# Mutating a nanobody against a DUF2835 family protein

The target was a DUF2835 family protein from Gammaproteobacteria.

Target sequence: MSNPGPAVSSIDVRLSIPAQEYLRLYQSGVANVSAVAVDGRRVQFPSRALRPFVTHQGVVGMFRLYLDEDNRLVNLVRV

Starting nanobody (VHH), numbered sequentially along the chain: QVQLVETGGGLVQAGGSLRLSCAASGNIFSILDMGWFRQAPGKQRELVAAIVNPRYALYADSVKGRFTISRDNTKGSVYLQMNSLKPEDTAVYYCAAGLRRSIGSEYDYWGRGTQVTVSS

The two are predicted to dock like this:
């Protein structure tokens, strides 16, 4: 898969995923993270997008999801 | 472009050891995670072990304590040391790599695989 198109919107989510839970999601290979964004919208995105941020404490923090015009994830950063 | 080549597979008796190697070539600095998967006949491919980022590795429950994944920082290689092998470890083992910028569910590159056969 080549890169998605340019981002046109963003959604912020607060995550607190324990390390054991992230391991389970990563092992499944196709698992999505489901979360409720700061603005109340429900979002799903690939768990592998969080790879850079996982530690022994899991994935904890505020993240910004950048989406293209088809609502596909283009980028994900910690904020 | 990244190419992955697995070596080190073969036939081994139960209780034995093997060390698999995965050589990455090409634009290897673009890789964030690398992992080993295996697939036995009639079964789904499953994750064995992965280095998810430079600071975090994980293992499937079935191999914890027996297998160790490691990375050679100078060569762009990933290794799987397999100890205390069992017949149920018999499978084709694949190396896979994910790009740092990739955010989809799939790994970006896969090797051709190497056969590991553990006899009773």
């Amino acid at each position: 898969m080549s890169n998605p198109g340019p981002a046109v919107s963003s959604i912020d989510v607060r995550l607190s995923i324990p390390a054991q839970e992230y391991l389970r999601l990563y092992q499944s290979g196709v698992a999505n993270v489901s979360a409720v964004a700061v603005d109340g919208r429900r979002v799903q995105f690939p768990s592998r997008a969080l790879r850079p941020f996982v530690t022994h404490q899991g994935v904890v923090g505020m993240f910004r999801l950048y989406l293209d015009e088809d609502n596909r994830l283009v980028n994900l950063v910690r904020v | 472009q990244v190419q992955l080549v697995e070596t080190g597979g073969g036939l081994v008796q139960a209780g034995g050891s093997l060390r698999l190697s995965c050589a990455a070539s090409g634009n290897i600095f673009s890789i964030l995670d690398m992992g080993w998967f295996r697939q036995a006949p009639g079964k789904q491919r499953e994750l064995v072990a992965a280095i998810v980022n430079p600071r975090y590795a994980l293992y499937a429950d079935s191999v914890k304590g027996r297998f160790t994944i490691s990375r050679d920082n100078t060569k762009g290689s990933v290794y799987l040391q397999m100890n205390s092998l069992k017949p149920e470890d018999t499978a084709v083992y694949y190396c896979a790599a994910g790009l740092r910028r990739s955010i989809g569910s799939e790994y970006d590159y896969w090797g051709r695989g190497t056969q590991v056969t553990v006899s009773s």

All structures and binding outcomes here were predicted by computation, and none came from an experiment.

## Trial 1: D33E

Binder D33, in CDR1, hydrogen-bonded to target Y26, formed salt bridges with target R48 and R51, and packed against R51. Lengthening it to glutamate was computed to be strongly unfavorable, so the starting design remained the parent sequence.

The variant had no reliable modelled binding position. Because the charge was unchanged, the likely problem was reach: an extra methylene could move the carboxylate out of line with its partners.

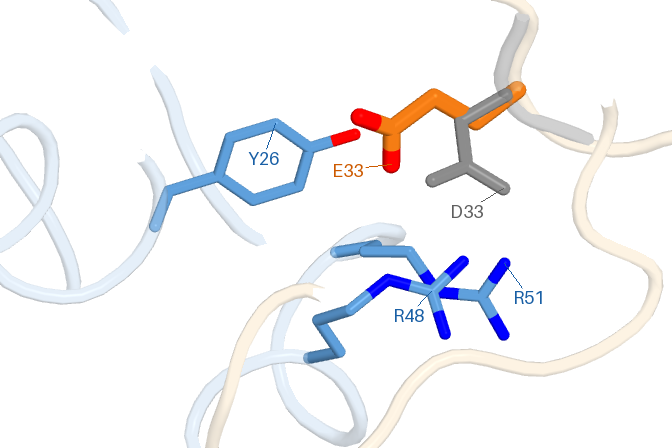
D33E overlaid on the parent's pose, with the old side chain in gray, the new one in orange, and target Y26, R48 and R51 in blue. Dashes in these pictures mark polar contacts in a single prediction; some don't hold up in repeat predictions, and the text doesn't count them.

## Trial 2: G98E and S105H

Both mutations were in CDR3, where G98 grazed target R48 and R51, and S105 lay loosely beside target G29, V30, N32, P46 and R48. The pair was computed to be highly unfavorable and was dropped.

No trustworthy complex emerged. An acid near arginines looks attractive, but both mutations added bulk where the loop may have had little room. Their effects could not be separated.

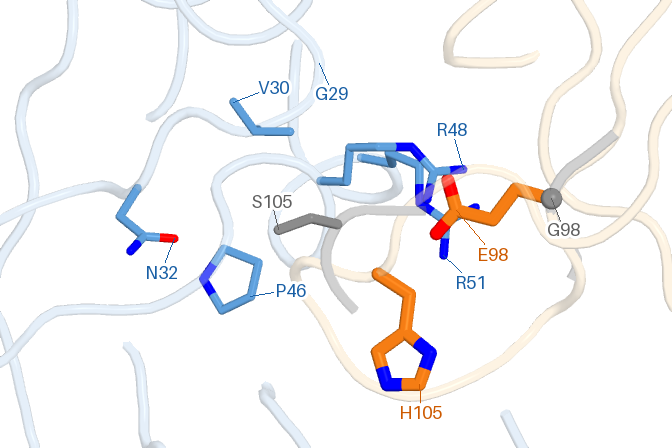
G98E and S105H superimposed on the parent's pose, with target G29, V30, N32, P46, R48 and R51.

## Trial 3: Y107R

Arginine replaced CDR3 Y107, which rested against target Y26 and hydrogen-bonded to it. The computed effect was very unfavorable, and the parent sequence stood.

The binder could no longer be placed with confidence. Losing the ring contact probably hurt, and a positive charge may have been unwelcome so near target R48.

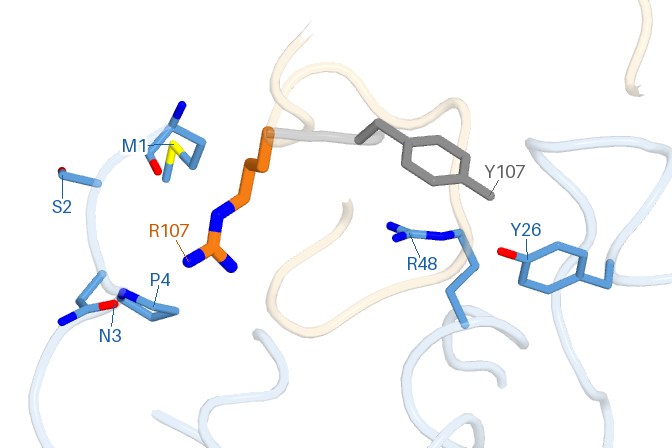
Y107R overlaid on the parent's pose, with target M1, S2, N3, P4, Y26 and R48.

## Trial 4: I103L and S105G

In CDR3, I103 sat on the hydrophobic patch of target A49, L73 and V74, while S105 only skimmed target R48 and its surroundings. Together the mutations were computed to be favorable, and both entered the parent sequence.

Binder L103 covered the same patch, and G105 gained a backbone hydrogen bond to target R48. Leucine may have fitted the patch better, and glycine may have let the backbone turn toward the arginine, but this trial alone could not divide the credit.

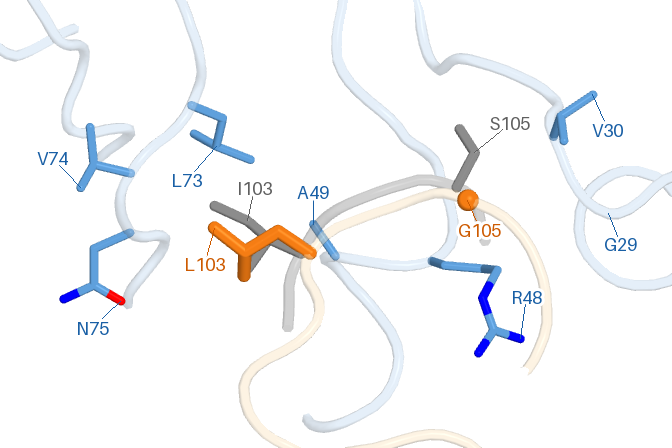
I103L and S105G with target G29, V30, R48, A49, L73, V74 and N75.

## Trial 5: E106D

In the new parent sequence, CDR3 E106 made only glancing contact with target V30 and R48. Shortening it to aspartate was computed to be favorable, and the mutation was carried forward.

Binder D106 brushed the same residues and also target G29, which hardly explained the gain. Possibly the shorter acid suited the loop's shape while keeping a negative charge near target R48.

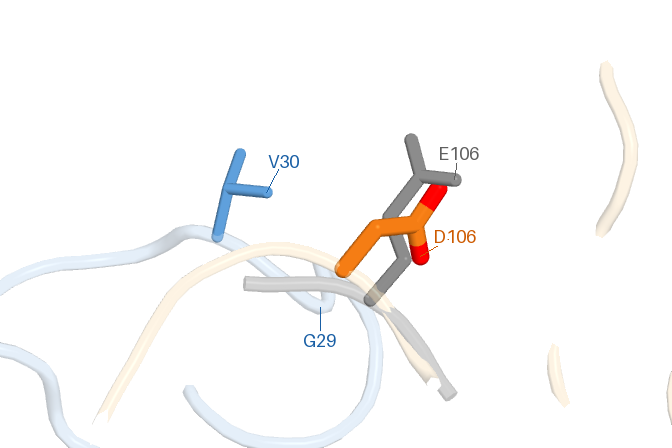
E106D beside target G29 and V30.

## Trial 6: Y107W

Binder Y107, now packed against target Y26 and R48, became tryptophan. This was computed to be strongly unfavorable, so tyrosine stayed.

No dependable binding arrangement was found. Aromatic character was apparently not enough, and the fused indole ring may have been too large for the space beside those target side chains.

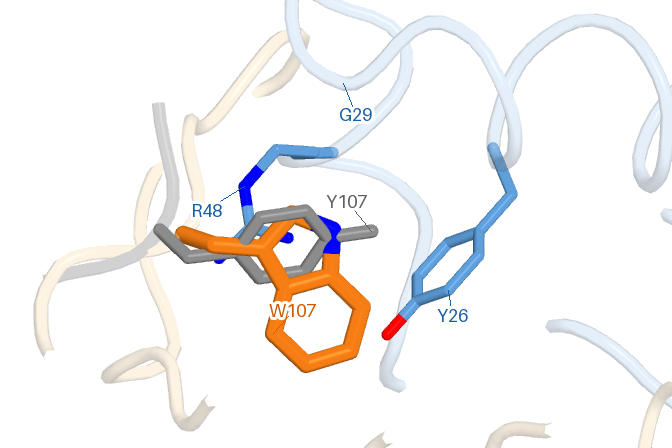
Y107W laid over the parent's pose, with target Y26, G29 and R48.

## Trial 7: L32V

L32 in CDR1 leaned on target R51 and P52. Valine in its place was computed to be very unfavorable and was not kept.

Binder V32 still met target R51 but lost P52, while binder D106 picked up a backbone hydrogen bond to target R48. Leucine's extra length probably mattered for covering the nonpolar proline ring, and the new bond evidently did not compensate.

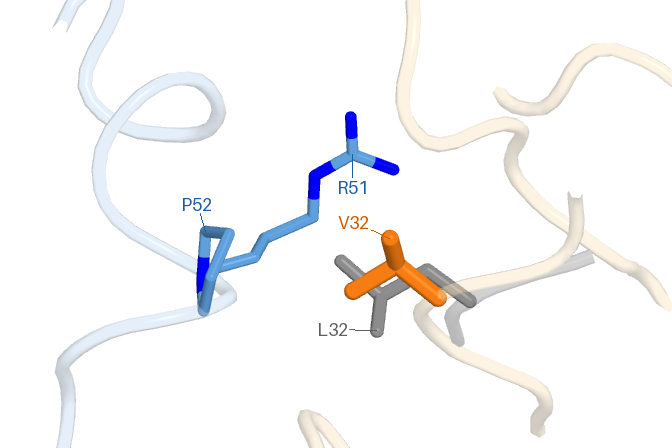
L32V next to target R51 and P52.

## Trial 8: V52F and D106E

CDR2 V52 nestled among target Y26, R51 and V54, and CDR3 D106 lightly touched target G29, V30 and R48. The double mutation was computed to be highly unfavorable, leaving the parent sequence unchanged.

Binder F52 additionally reached target Y22, binder L47 met target L23, and binder E106 stayed peripheral. However, binder N53 lost its hydrogen bonds to the backbone of target R51 and V54, and binder L58 came off target Y26. The phenyl ring plausibly displaced CDR2, although undoing the gain of trial 5 probably contributed too.

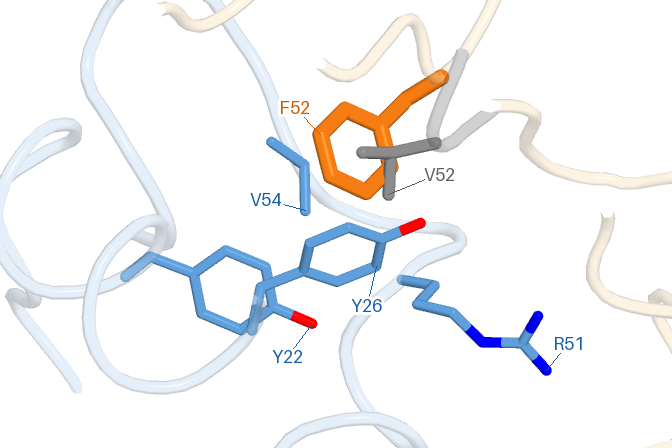
V52F among target Y22, Y26, R51 and V54.

## Trial 9: Y56S

Serine replaced CDR2 Y56, whose ring lay across target V54, T55 and H56. The change was computed to be strongly unfavorable and was discarded.

The modelled complex was too uncertain to give contacts. A small polar hydroxyl may have been a poor substitute at a spot that offered mainly packing.

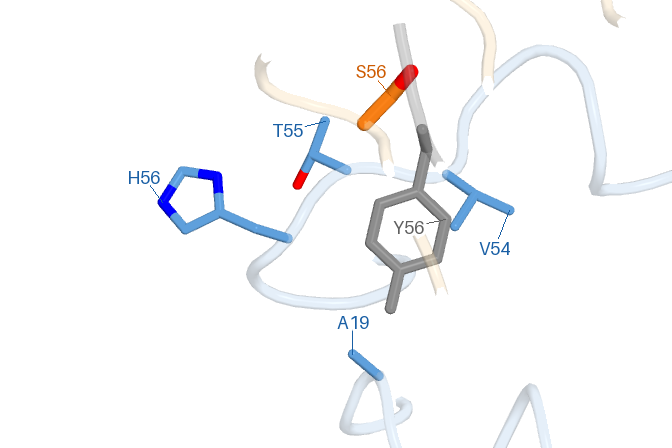
Y56S with target A19, V54, T55 and H56.

## Trial 10: L103I

Binder L103 packed against target A49, L73 and V74 and shared a backbone-to-backbone hydrogen bond with A49. Returning it to isoleucine was computed to be unfavorable, and leucine was retained.

Isoleucine kept all those contacts, so the difference presumably lay in finer shape, such as its branching close to the backbone. This single reversal suggested that leucine had contributed to the gain in trial 4.

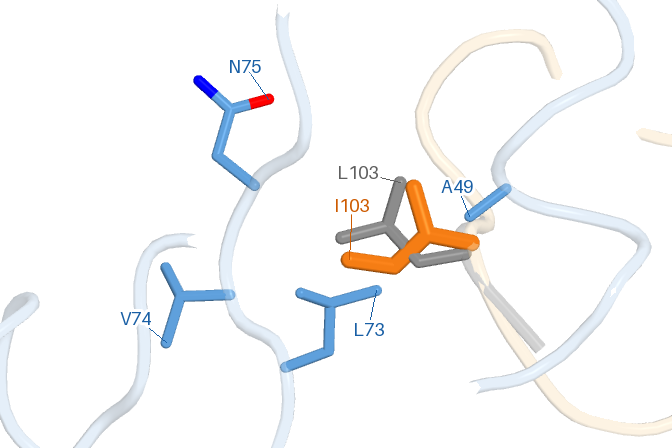
L103I against target A49, L73, V74 and N75.

## Trial 11: V52P

Binder V52, seated against target Y26, R51 and V54, was changed to proline. The computed result was unfavorable, so the parent sequence kept valine.

Proline held the same partners. Elsewhere, binder D106 gained a backbone hydrogen bond to target R48, and binder L103 stopped packing against target A49. Proline's constrained backbone may have shifted how the binder sat, even though its size was close to valine's.

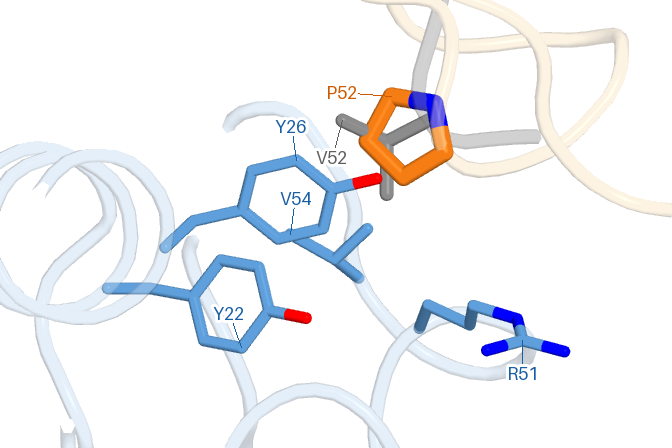
V52P with target Y22, Y26, R51 and V54.

## Trial 12: G104E and Y107H

Within CDR3, G104 scarcely reached target P46, and Y107 lay against target Y26 and R48. This combination was computed to be favorable and became the parent sequence.

Binder E104 packed against target P46, while binder H107 both contacted and hydrogen-bonded to target Y26. The salt bridge with target R48 passed from binder D33 to D108, and binder N53 and L58 gained packing with target P52 and Y22, respectively. A compact polar ring and an added acid plausibly suited this arginine-bearing surface, but neither mutation was tested alone.

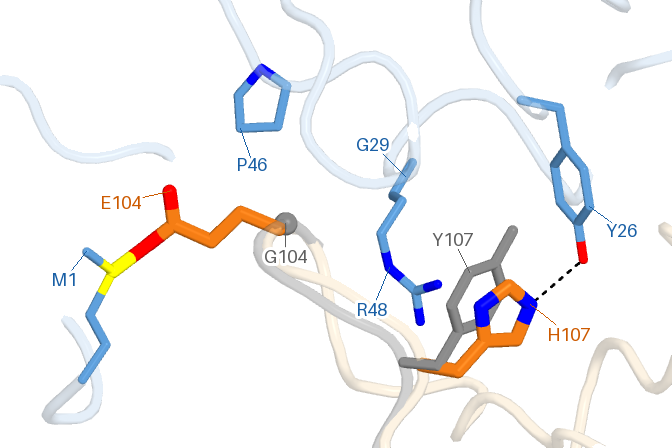
G104E and Y107H with target M1, Y26, G29, P46 and R48.

## Trial 13: Y56A and R100K

CDR2 Y56 covered target V54, T55 and H56, whereas CDR3 R100 just grazed target R51. The pair was computed to be roughly neutral and was not adopted.

Binder A56 retained target V54 and T55, and K100 remained marginal. Binder L47 gained packing with target L23 and a backbone hydrogen bond to target Q27, and binder R55 bonded to the backbone of target P52. Meanwhile, target Y26 lost its packing with binder L58 and its hydrogen bond with H107.

Gains and losses may have cancelled. Compared with trial 9, this hinted that a small nonpolar residue was better tolerated than serine, though the parent differed and R100K came along.

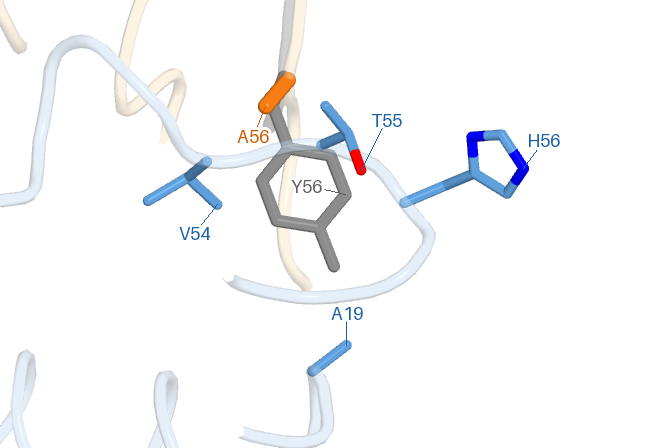
Y56A beside target A19, V54, T55 and H56.

## Trial 14: D106Q

Binder D106, at the fringe of target G29, V30 and R48, became glutamine. The mutation was computed to make essentially no difference, and aspartate stayed.

Glutamine made the same faint contacts. A negative charge therefore seemed dispensable here, at least in a parent that also carried E104.

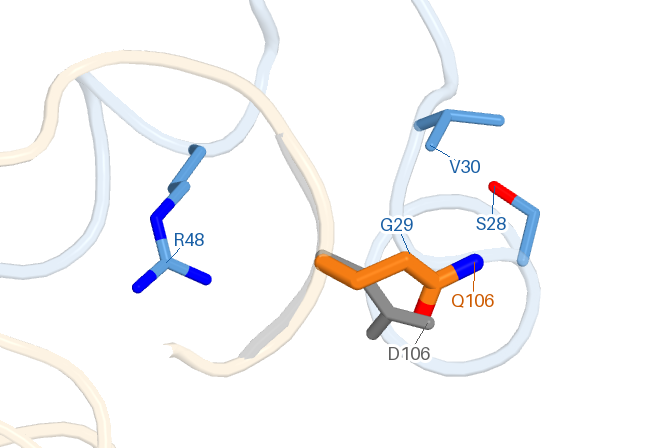
D106Q near target S28, G29, V30 and R48.

## Trial 15: R55A and R100G

CDR2 R55 had only slight contact with target H56, as did CDR3 R100 with target R51. Removing both arginines was computed to be very unfavorable, and the variant was set aside.

It had no convincing docked position, and the sparse original contacts did not explain why. The side chains may have supported their loops, or glycine may have made CDR3 too flexible.

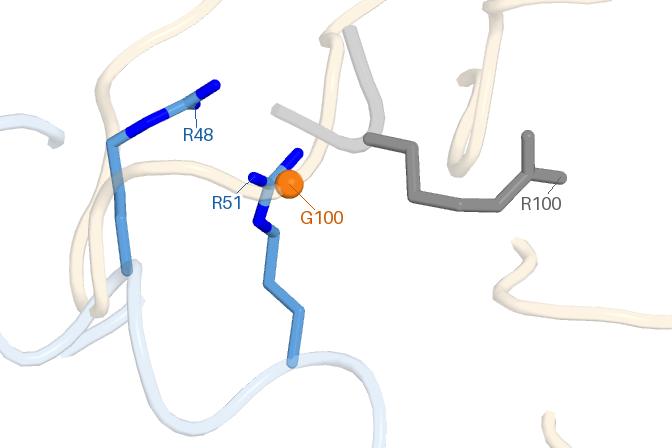
R100G superimposed on the parent's pose, with target R48 and R51.

## Trial 16: A50K

Lysine replaced CDR2 A50, whose methyl group sat against target Y26. The substitution was computed to be highly unfavorable, so alanine remained.

No reliable complex was predicted. A long, charged side chain probably could not fit against the tyrosine, and nearby target R48 may have repelled it.

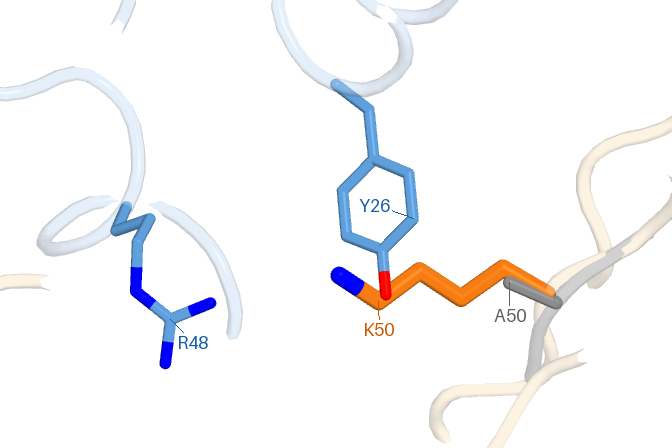
A50K overlaid on the parent's pose, with target Y26 and R48.

## Trial 17: N53F and L58G

In CDR2, N53 hydrogen-bonded to the backbone of target R51 and V54 and touched target P52, while L58 lay on target Y22, L23 and Y26. These mutations were computed to be strongly unfavorable together, and neither was kept.

The binder's placement became uncertain. Phenylalanine cannot reproduce an amide's hydrogen bonds, and glycine offers no side chain for packing, so either loss could have been responsible.

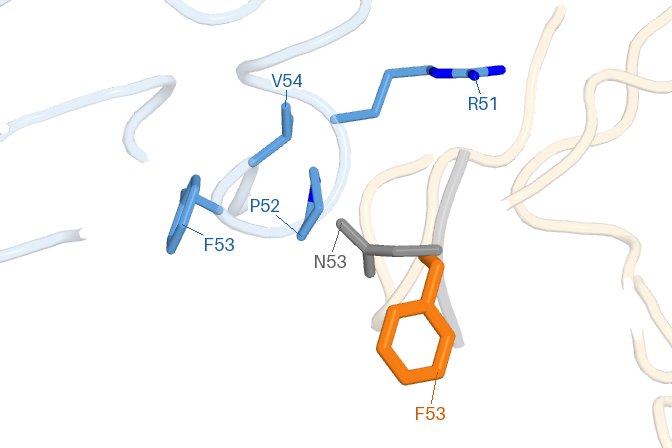
N53F with target R51, P52, F53 and V54.

## Trial 18: G98N and L103I

In CDR3, G98 sat at the edge of target R48 and R51, and L103 occupied the patch of target A49, L73 and V74. The computed outcome was unfavorable, and the parent sequence held.

Binder N98 hydrogen-bonded to target R48, but I103 now packed against target P46 and A49, losing L73, V74 and the backbone bond to A49. Framework F37 and L47 gained contacts with target Q27, and L47 also with target L23. Binder V52 and L58 came off target Y26, and binder N53 off target P52. The lost packing probably outweighed the gains, and L103I alone had already been costly.

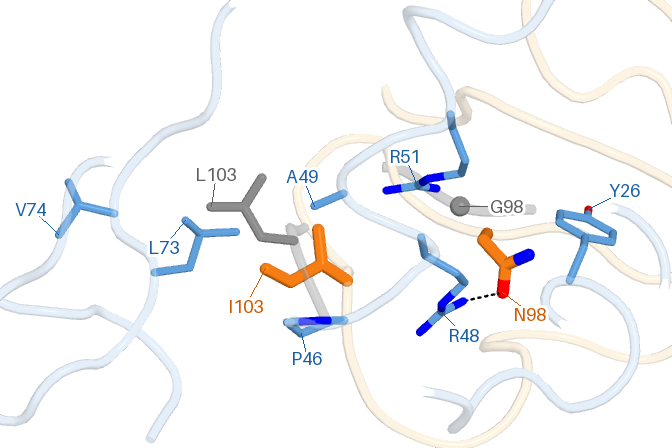
G98N and L103I with target Y26, P46, R48, A49, R51, L73 and V74.

## Trial 19: S102L and D108Y

CDR3 S102 hydrogen-bonded through its backbone to target R51, and binder D108 formed a salt bridge with target R48. Changing both was computed to be very unfavorable, and the parent sequence was retained.

No credible binding mode remained. Tyrosine could not supply the salt bridge, and leucine may have crowded the loop near target R51, but the mutations were not tested separately.

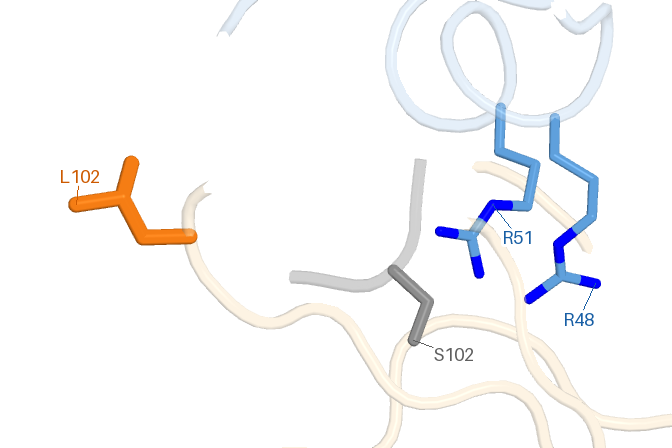
S102L laid over the parent's pose, with target R48 and R51.

## The resulting design

The best design was the one from trial 12, carrying I103L, G104E, S105G, E106D and Y107H, all in CDR3. Its binding was computed to be far more favorable than that of the starting nanobody, and its interface was predicted with confidence.

Final sequence: QVQLVETGGGLVQAGGSLRLSCAASGNIFSILDMGWFRQAPGKQRELVAAIVNPRYALYADSVKGRFTISRDNTKGSVYLQMNSLKPEDTAVYYCAAGLRRSLEGDHDYWGRGTQVTVSS

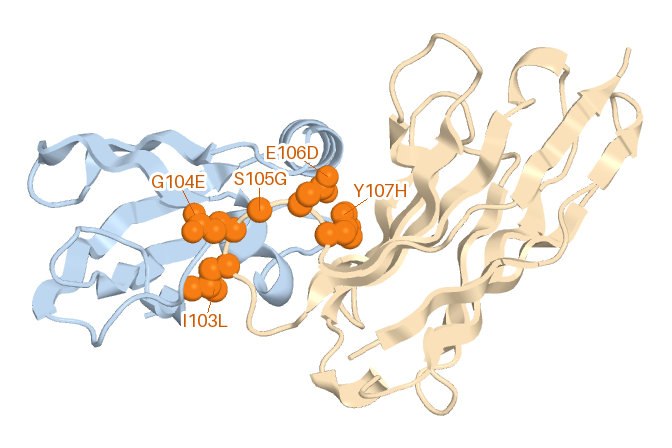
The whole final complex, with the target in pale blue, the binder in pale orange, and side chains that differ from the start as orange spheres.

## What this target wants from a binder

The predictions favored a close fit around target Y26, R48 and R51. Target Y26 was surrounded by small binder residues at A50 and V52, leucines at 47 and 58, and a single ring at 107, with histidine favored in combination with E104. The target arginines were met by short acids, binder D33 and D108, and by the backbone of binder L99, S102 and G105.

Around that core, the favored binder had L32 reaching target P52, the N53 amide bonding to target backbone, and leucine rather than isoleucine at 103, on target A49, L73 and V74. Binder position 106 accepted aspartate or glutamine, and position 56 tolerated alanine alongside R100K, though serine fared badly.

The predictions argued against lengthening binder D33, shortening L32, putting positive charge at 50 or 107, or enlarging the ring at 107. Paired mutations also warned, less specifically, against bulk at 52 and against removing N53 and L58, D108, or both R55 and R100. Extra contacts tended not to help when existing packing was lost in exchange.